User: My target is NrdH-redoxin from Ignatzschineria: MTNQTQNIGTVVLYSTLDCQLCEAVEERLQAEGIQYHYIDIVHDDALVERYGWFIPVIKWQEEIYKSPLDLDAIIEKIKNSSK

My starting nanobody is: QVQLVETGGGLVQPGGSLRLSCTASGFTSRNYSLNWVRQAPGKGLEWLSGILVINGLPYYADSVKGRFTISRDNAKNTLYLQMNSLQPDDTAVYFCAKSQRGGFVGLVGRDAFDYWGQGTQVTVSS

A model of the two together, with the target as the first chain:
Amino acid sequence: MTNQTQNIGTVVLYSTLDCQLCEAVEERLQAEGIQYHYIDIVHDDALVERYGWFIPVIKWQEEIYKSPLDLDAIIEKIKNSSK
Amino acid sequence: QVQLVETGGGLVQPGGSLRLSCTASGFTSRNYSLNWVRQAPGKGLEWLSGILVINGLPYYADSVKGRFTISRDNAKNTLYLQMNSLQPDDTAVYFCAKSQRGGFVGLVGRDAFDYWGQGTQVTVSS
Repeated sequence: MTNQTQNIGTVVLYSTLDCQLCEAVEERLQAEGIQYHYIDIVHDDALVERYGWFIPVIKWQEEIYKSPLDLDAIIEKIKNSSK
Repeated sequence: QVQLVETGGGLVQPGGSLRLSCTASGFTSRNYSLNWVRQAPGKGLEWLSGILVINGLPYYADSVKGRFTISRDNAKNTLYLQMNSLQPDDTAVYFCAKSQRGGFVGLVGRDAFDYWGQGTQVTVSS
């Protein structure tokens, strides 16, 4: 039995440890029941260069959302794609 | 004990240059940024530039790109801000500030920074 009834595409969260803004995004995704792949960028020099000033960064399907995030709009898009 | 101390402020003519320094001590991790923030008389805080401690990657507010350069001397734990082409509206108290661990640009404001220096006055007047 799966806990997910539809494939909404992989949500990726680019983050790092002890990032308060990143933790708030995680808490919101968990509260909305959205599964996500967490990537700690500090171990990848290319990711730090690309996203380090913009974390939390959400990637979903082909879209990249850099901070500051409109998290309500992003979540609405993700949820609407399951319809 | 975490401590940030700014120096290098002063009076300069329009078009002139100044170099600010900030000595940082007492930090125990590398997952933060060091930043320059200013407050003009009667105005709010304005973030200018920051540098990621882990790899030295700088970032700039659009308002100061091309005029200001941030750098860091790791051996001396000193952050610098080279300010060129200064104009009267650059007059402000300039602060060195440490981000909360892992917290960067997303919500820029007083809550983004957990440690501040005392500030150094920069005055640009003809």

Which site are we looking at?

Model: On the target, it spans loop residues Thr16 to Cys19, Gly52 to Ile55, Ser67 and Pro68, along with helical residues Gln20, Leu21, Ile41, Val42, Val48 and Glu49. Numbering is sequential along each chain, with no antibody scheme. All structures and binding effects here are computed predictions, not experimental measurements.

User: The first step makes G50S and L57V in the nanobody's CDR2. The starting design has no reliable pose, so neither residue has known contacts. What happens?

Model: The modelled interaction gets weaker, and the starting design stays. The variant cannot be placed reliably either, leaving no contacts to explain the result.

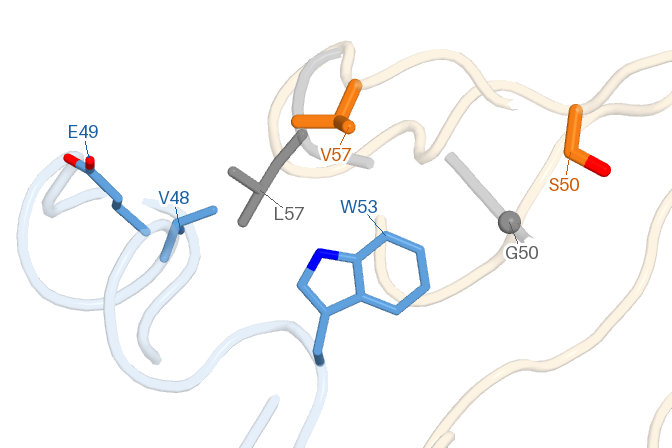
G50S and L57V near target Val48, Glu49 and Trp53, with old side chains in gray, new ones in orange and target residues in blue. The close-ups each come from a single predicted structure, whose polar contacts are dashed; the text goes by what most predictions agree on, which may be fewer bonds.

User: From the same start, what about L52D in CDR2 with G102Y in CDR3?

Model: This also weakens the modelled interaction and is dropped. With the pose still uncertain, the cause is unclear.

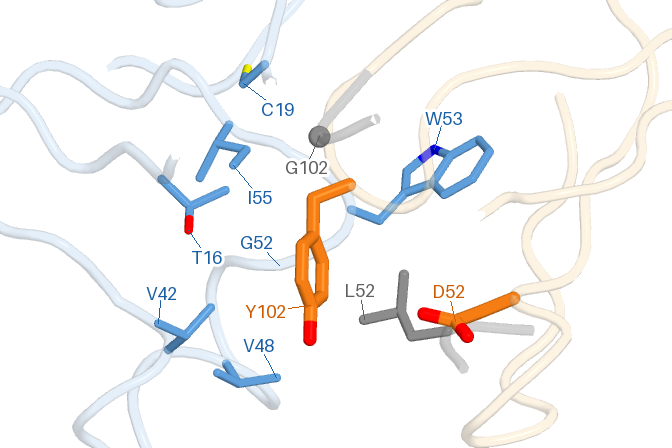
L52D and G102Y with target residues including Val42, Gly52 and Trp53.

User: And G102I with G109S, replacing two CDR3 glycines?

Model: The modelled interaction gets much stronger, and both mutations enter the best design so far. A defined pose appears, with Ile102 against target Ile41 and Val42, while Ser109 makes no lasting contact. Isoleucine plausibly anchors the loop on this hydrophobic patch, though the step does not separate the two mutations.

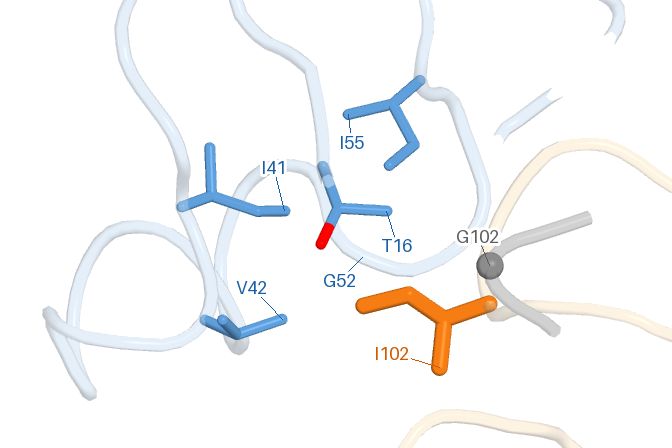
G102I near target Ile41, Val42 and Ile55, with the old binder laid onto the new pose.

User: Next come I51Q and L52F. Binder Ile51 grazes target Trp53, and binder Leu52 rests on target Gly52 and Trp53.

Model: The pair makes the modelled interaction much weaker and is discarded. Gln51 still grazes the tryptophan, Phe52 adds target Val48 to the old contacts, and binder Phe104 trades target Leu21 for Phe54. Polar glutamine may unsettle CDR2, or the larger ring may shift the fit.

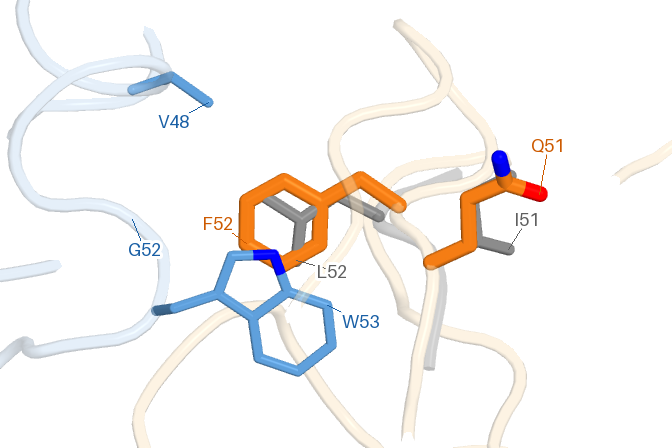
I51Q and L52F beside target Val48, Gly52 and Trp53.

User: What about G50L with F104D? Gly50 lightly touches target Trp53. Phe104 lies against target Leu21, Ser67 and Pro68, and shares a backbone hydrogen bond with target Ile55.

Model: The modelled interaction is far weaker, with no dependable pose, so neither is kept. Aspartate puts a charge where a ring covered a largely nonpolar surface, and leucine may not fit in glycine's space. Either could be responsible.

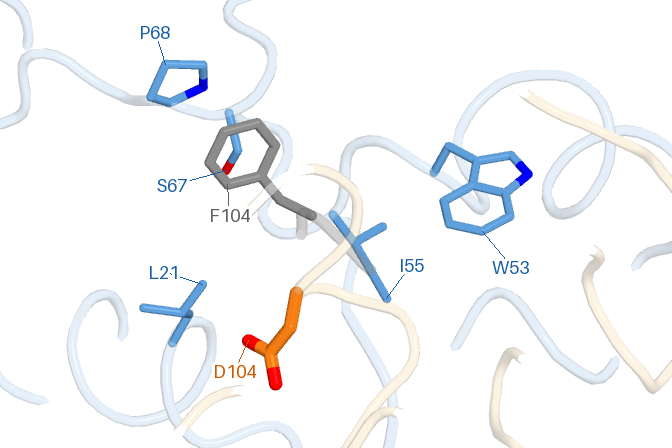
F104D laid onto the earlier pose, near target Leu21, Ile55, Ser67 and Pro68.

User: How do S33T and L57F fare? Ser33, in CDR1, sits against target Trp53. Leu57 contacts target Glu49 and Trp53, and its backbone hydrogen-bonds to that tryptophan.

Model: They weaken the modelled interaction greatly and are left behind. The nanobody loses its defined placement. Both mutations add bulk around the same target ring, so crowding is a reasonable guess.

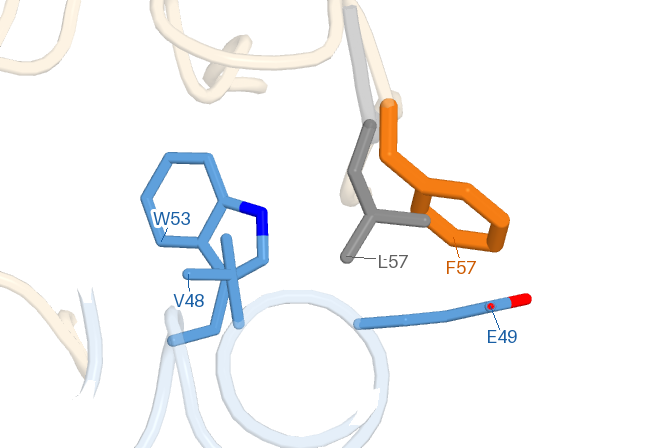
L57F laid onto the earlier pose, beside target Val48, Glu49 and Trp53.

User: Now I51F with G103V. Ile51 has only its light contact with target Trp53, while Gly103 bonds backbone to backbone with target Gly52.

Model: The modelled interaction gets much weaker, no reliable pose remains, and the pair is dropped. Glycine permits close approaches and backbone angles that branched valine resists. That could matter here, but the mutation at 51 might equally account for the loss.

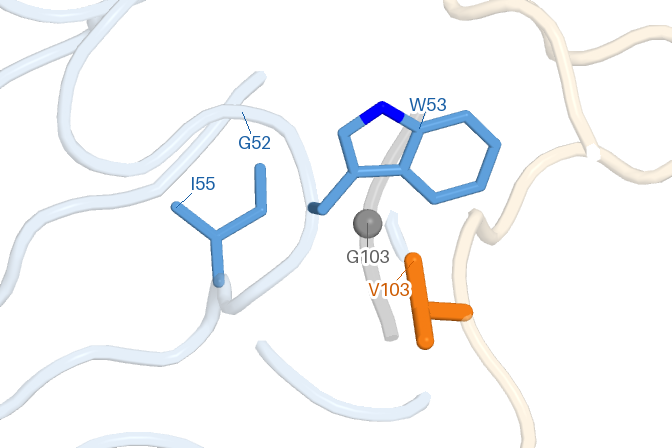
G103V laid onto the earlier pose, with target Gly52, Trp53 and Ile55.

User: What do R101F and I102L do? Arg101 lies against target Asp18, forms a salt bridge with it, and hydrogen-bonds to the backbone of target Leu17. Ile102 covers target Ile41 and Val42.

Model: The modelled interaction is about the same, and the best design so far stands. Phe101 settles against target Cys19, Gln20 and Leu21, Leu102 meets target Ile41 and Ile55, and binder Trp47 gains contact with target Trp53. New packing may offset the lost polar bonds, which suggests the salt bridge is replaceable.

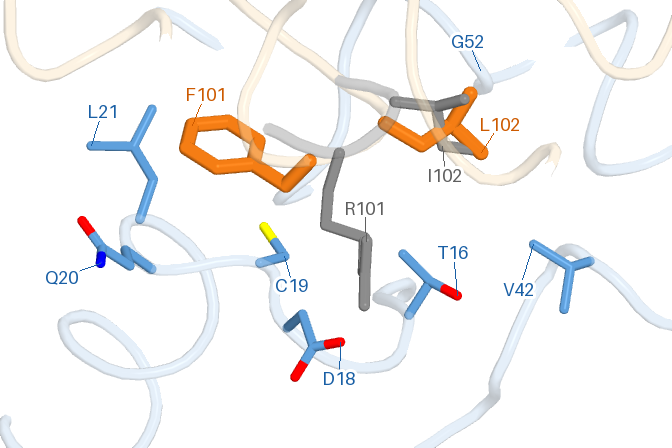
R101F and I102L with target residues including Asp18, Cys19, Gln20, Leu21 and Val42.

User: Consider G103N with F104S. The old residues make backbone bonds to target Gly52 and Ile55, and the ring touches target Leu21, Ser67 and Pro68.

Model: A much weaker modelled interaction results, without a trustworthy pose, so both are rejected. Backbone bonds could in principle survive these mutations, but they may rely on glycine's small size and the ring's packing to hold the loop in position.

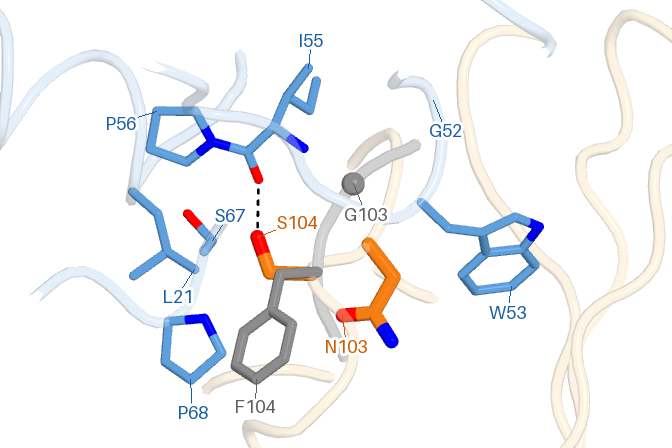
G103N and F104S near target Leu21, Gly52, Ile55, Ser67 and Pro68.

User: What does I51F do alone, given that Ile51 only brushes target Trp53?

Model: It makes the modelled interaction far weaker and leaves the pose uncertain, so Ile51 stays. Such a faint contact does not explain the loss; isoleucine may instead support the shape of CDR2. This also means the earlier pairing with G103V cannot tell us what valine did.

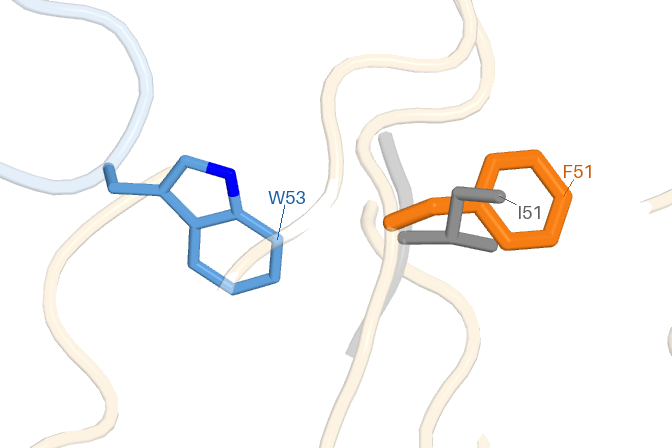
I51F beside target Trp53.

User: Next are Y59R and V105L. Tyr59, in CDR2, lies against target Trp53 and Phe54, and Val105, in CDR3, touches the same tryptophan.

Model: The modelled interaction gets stronger, and both are carried forward. Arg59 and Leu105 each contact target Trp53. Binder Phe104 gains a backbone bond to that residue and packs against target Phe54 in place of Leu21. Arginine can lie favorably along an aromatic ring, and leucine reaches farther than valine, so either might seat the loops better.

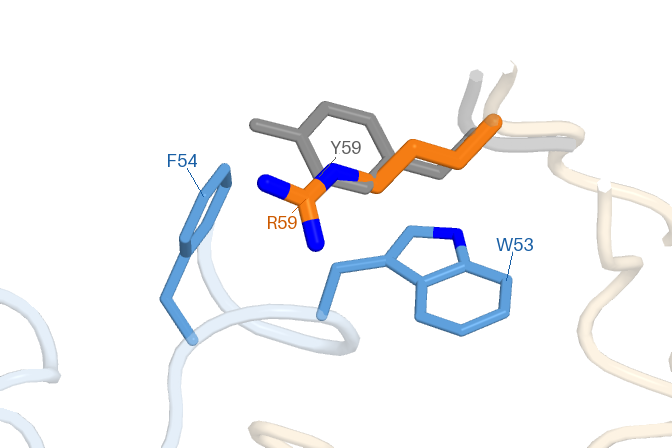
Y59R with target Trp53 and Phe54.

User: And Y32H in CDR1, where Tyr32 has no persistent contact with the target?

Model: The modelled interaction is essentially unchanged, and Tyr32 is retained. Histidine makes no steady contact either, so this position probably contributes little directly to the interface.

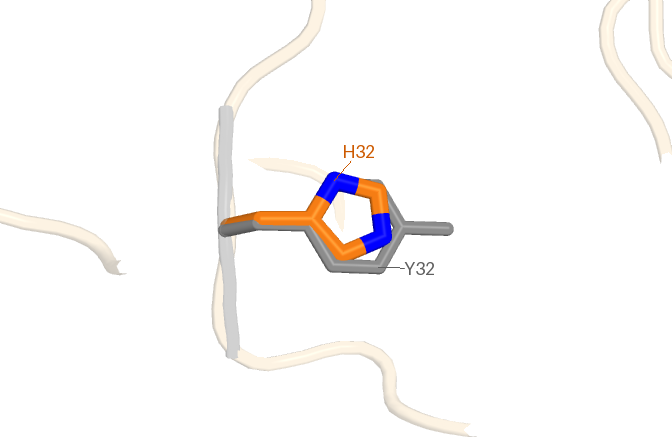
Y32H, with no target residue close enough to be drawn.

User: How about I51L with L57W? Ile51 still skims target Trp53, and Leu57 still contacts target Glu49 and Trp53, with its backbone bond to the latter.

Model: Together they weaken the modelled interaction sharply, leaving no credible pose, and are set aside. Both steps that put an aromatic ring at 57 fare badly, hinting at limited room. Each includes another mutation, however, and position 51 is sensitive by itself.

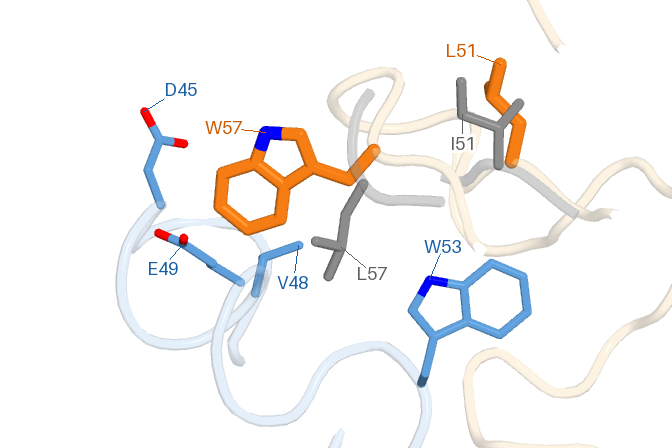
I51L and L57W near target Asp45, Val48, Glu49 and Trp53.

User: What happens with I102E and F104Y? Ile102 now touches target Ile41, Val42 and Ile55. Phe104 rests on target Phe54, Ser67 and Pro68, with backbone bonds to target Trp53 and Ile55.

Model: The modelled interaction becomes much weaker, the placement is unreliable, and neither is adopted. Burying glutamate among hydrophobic side chains is probably costly. Tyrosine's added hydroxyl may also interfere, but its effect is not isolated.

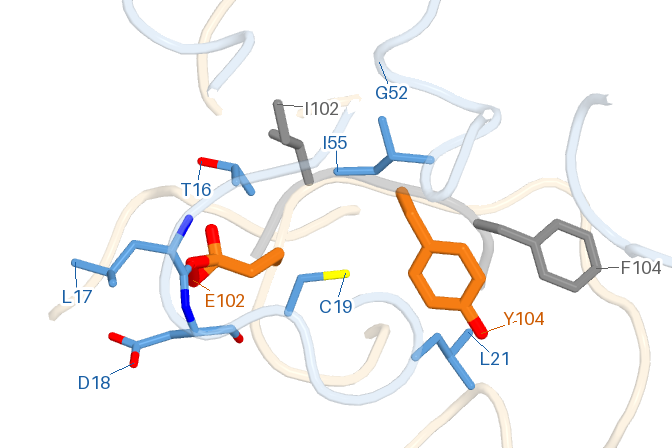
I102E and F104Y with target residues including Thr16, Leu21, Gly52 and Ile55.

User: Then N35Y and G50E, at two binder positions that only just reach target Trp53?

Model: The modelled interaction is far weaker and the pose unresolved, so Asn35 and Gly50 remain. A light contact need not mean spare room. Larger side chains here may collide with the tryptophan or the nanobody's own loops, and glutamate adds a charge to accommodate.

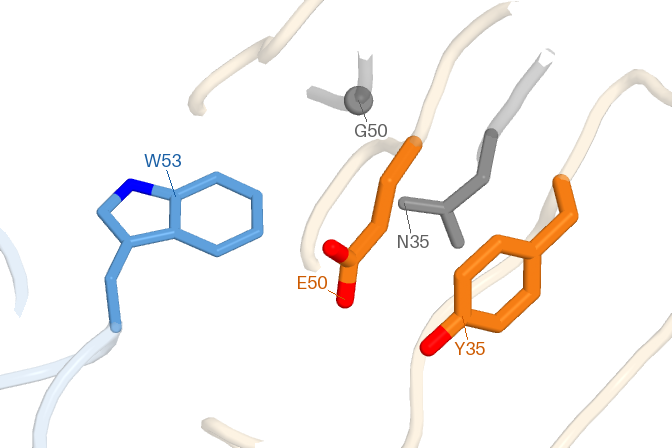
N35Y and G50E around target Trp53.

User: What about L52Y with N55V? Binder Leu52 sits against target Gly52 and Trp53, while binder Asn55 grazes target Val48 and Glu49.

Model: These give a much weaker modelled interaction with no settled pose, and are dropped. As with the earlier phenylalanine, a ring at binder position 52 may fit less well than leucine, though neither ring is tested alone.

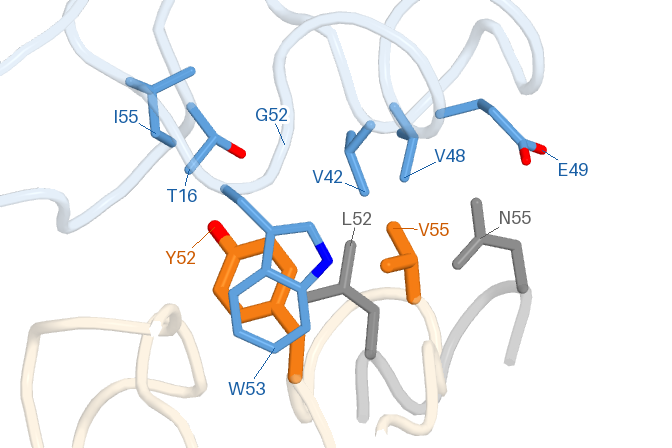
L52Y and N55V near target Val48, Glu49, Gly52 and Trp53.

User: Now R101T alone. In the best design so far, Arg101 lies against target Thr16 and Asp18.

Model: This strengthens the modelled interaction, and Thr101 is kept. It preserves both contacts, adds target Cys19 and hydrogen-bonds to the backbone of target Leu17. A short polar side chain seems to fit this loop more snugly than long, flexible arginine.

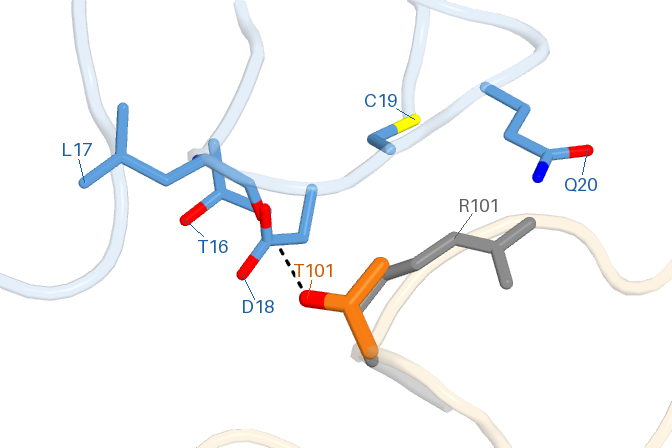
R101T beside target Thr16, Leu17, Asp18, Cys19 and Gln20.

User: What does T101N do, replacing that threonine and its contacts along target Thr16 to Cys19?

Model: The modelled interaction gets much weaker, so threonine stays. Asn101 hydrogen-bonds to the backbones of target Leu17 and Asp18 and touches Cys19, but no longer packs against Thr16 or Asp18. Elsewhere, binder Ile54 gains target Val42, while binder Phe104 loses target Phe54. The added hydrogen bonding may come at the expense of packing across CDR3.

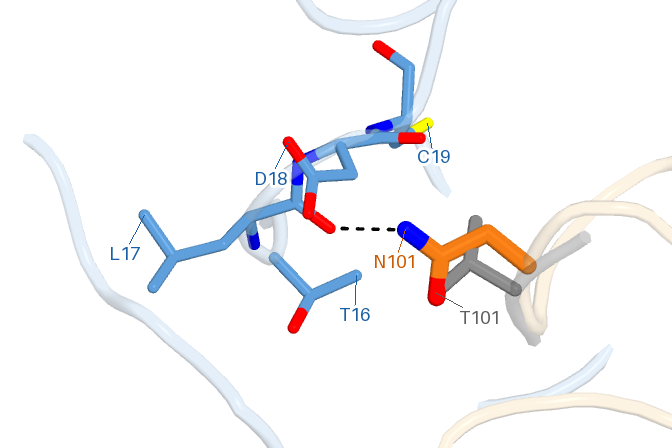
T101N with target Thr16, Leu17, Asp18 and Cys19.

User: And G103L, where Gly103 shares a backbone bond with target Gly52?

Model: The modelled interaction weakens greatly and no reliable pose survives, so glycine is retained. This single mutation isolates position 103. Probably the close approach of the two backbones leaves no space for leucine, or requires a bend that favors glycine.

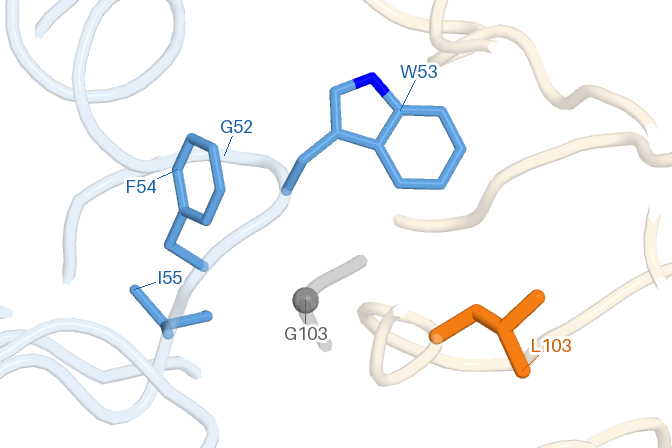
G103L laid onto the earlier pose, near target Gly52, Trp53, Phe54 and Ile55.

User: Which design is best overall?

Model: It carries Y59R, R101T, G102I, V105L and G109S. Its modelled interaction is much stronger than the starting design's, and its interface is predicted with moderate confidence.

Its sequence is: QVQLVETGGGLVQPGGSLRLSCTASGFTSRNYSLNWVRQAPGKGLEWLSGILVINGLPRYADSVKGRFTISRDNAKNTLYLQMNSLQPDDTAVYFCAKSQTIGFLGLVSRDAFDYWGQGTQVTVSS

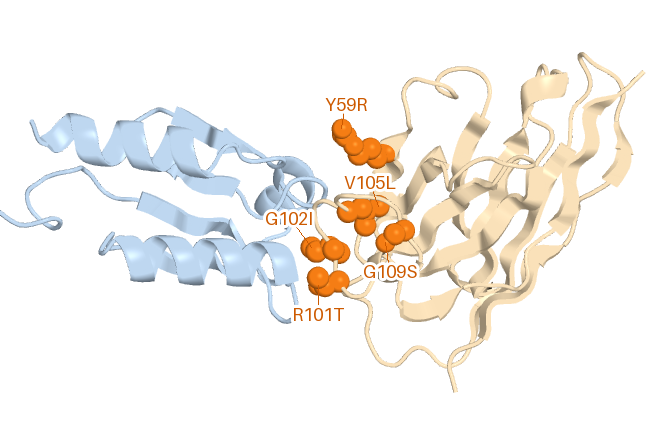
The whole final complex, with the target pale blue, the binder pale orange and side chains that differ from the start as orange spheres.

User: What does this target want from a binder?

Model: The predictions favor a CDR3 that pairs its backbone with the target's Gly52 to Ile55 loop, using glycine at 103 and phenylalanine at 104, which also covers target Phe54, Ser67 and Pro68. They favor an aliphatic residue at 102, with isoleucine meeting target Ile41, Val42 and Ile55. At 101, compact threonine combines packing with a hydrogen bond and does better than arginine or asparagine. Nearby, binder Asn31 hydrogen-bonds to target Thr16, though it is never varied.

Target Trp53 is the other focus, surrounded by the binder's small Ser33, aliphatic Leu52, Leu57 and Leu105, and long Arg59, which also reaches target Phe54 in the final design.

The clearest things to avoid in the binder are phenylalanine at 51, asparagine at 101 and leucine at 103, each tested alone. Less certainly, since they come from paired mutations, the predictions disfavor extra bulk at 33, 35 and 50, aromatic rings at 52 and 57, a charge at 102, and more polar replacements for Phe104.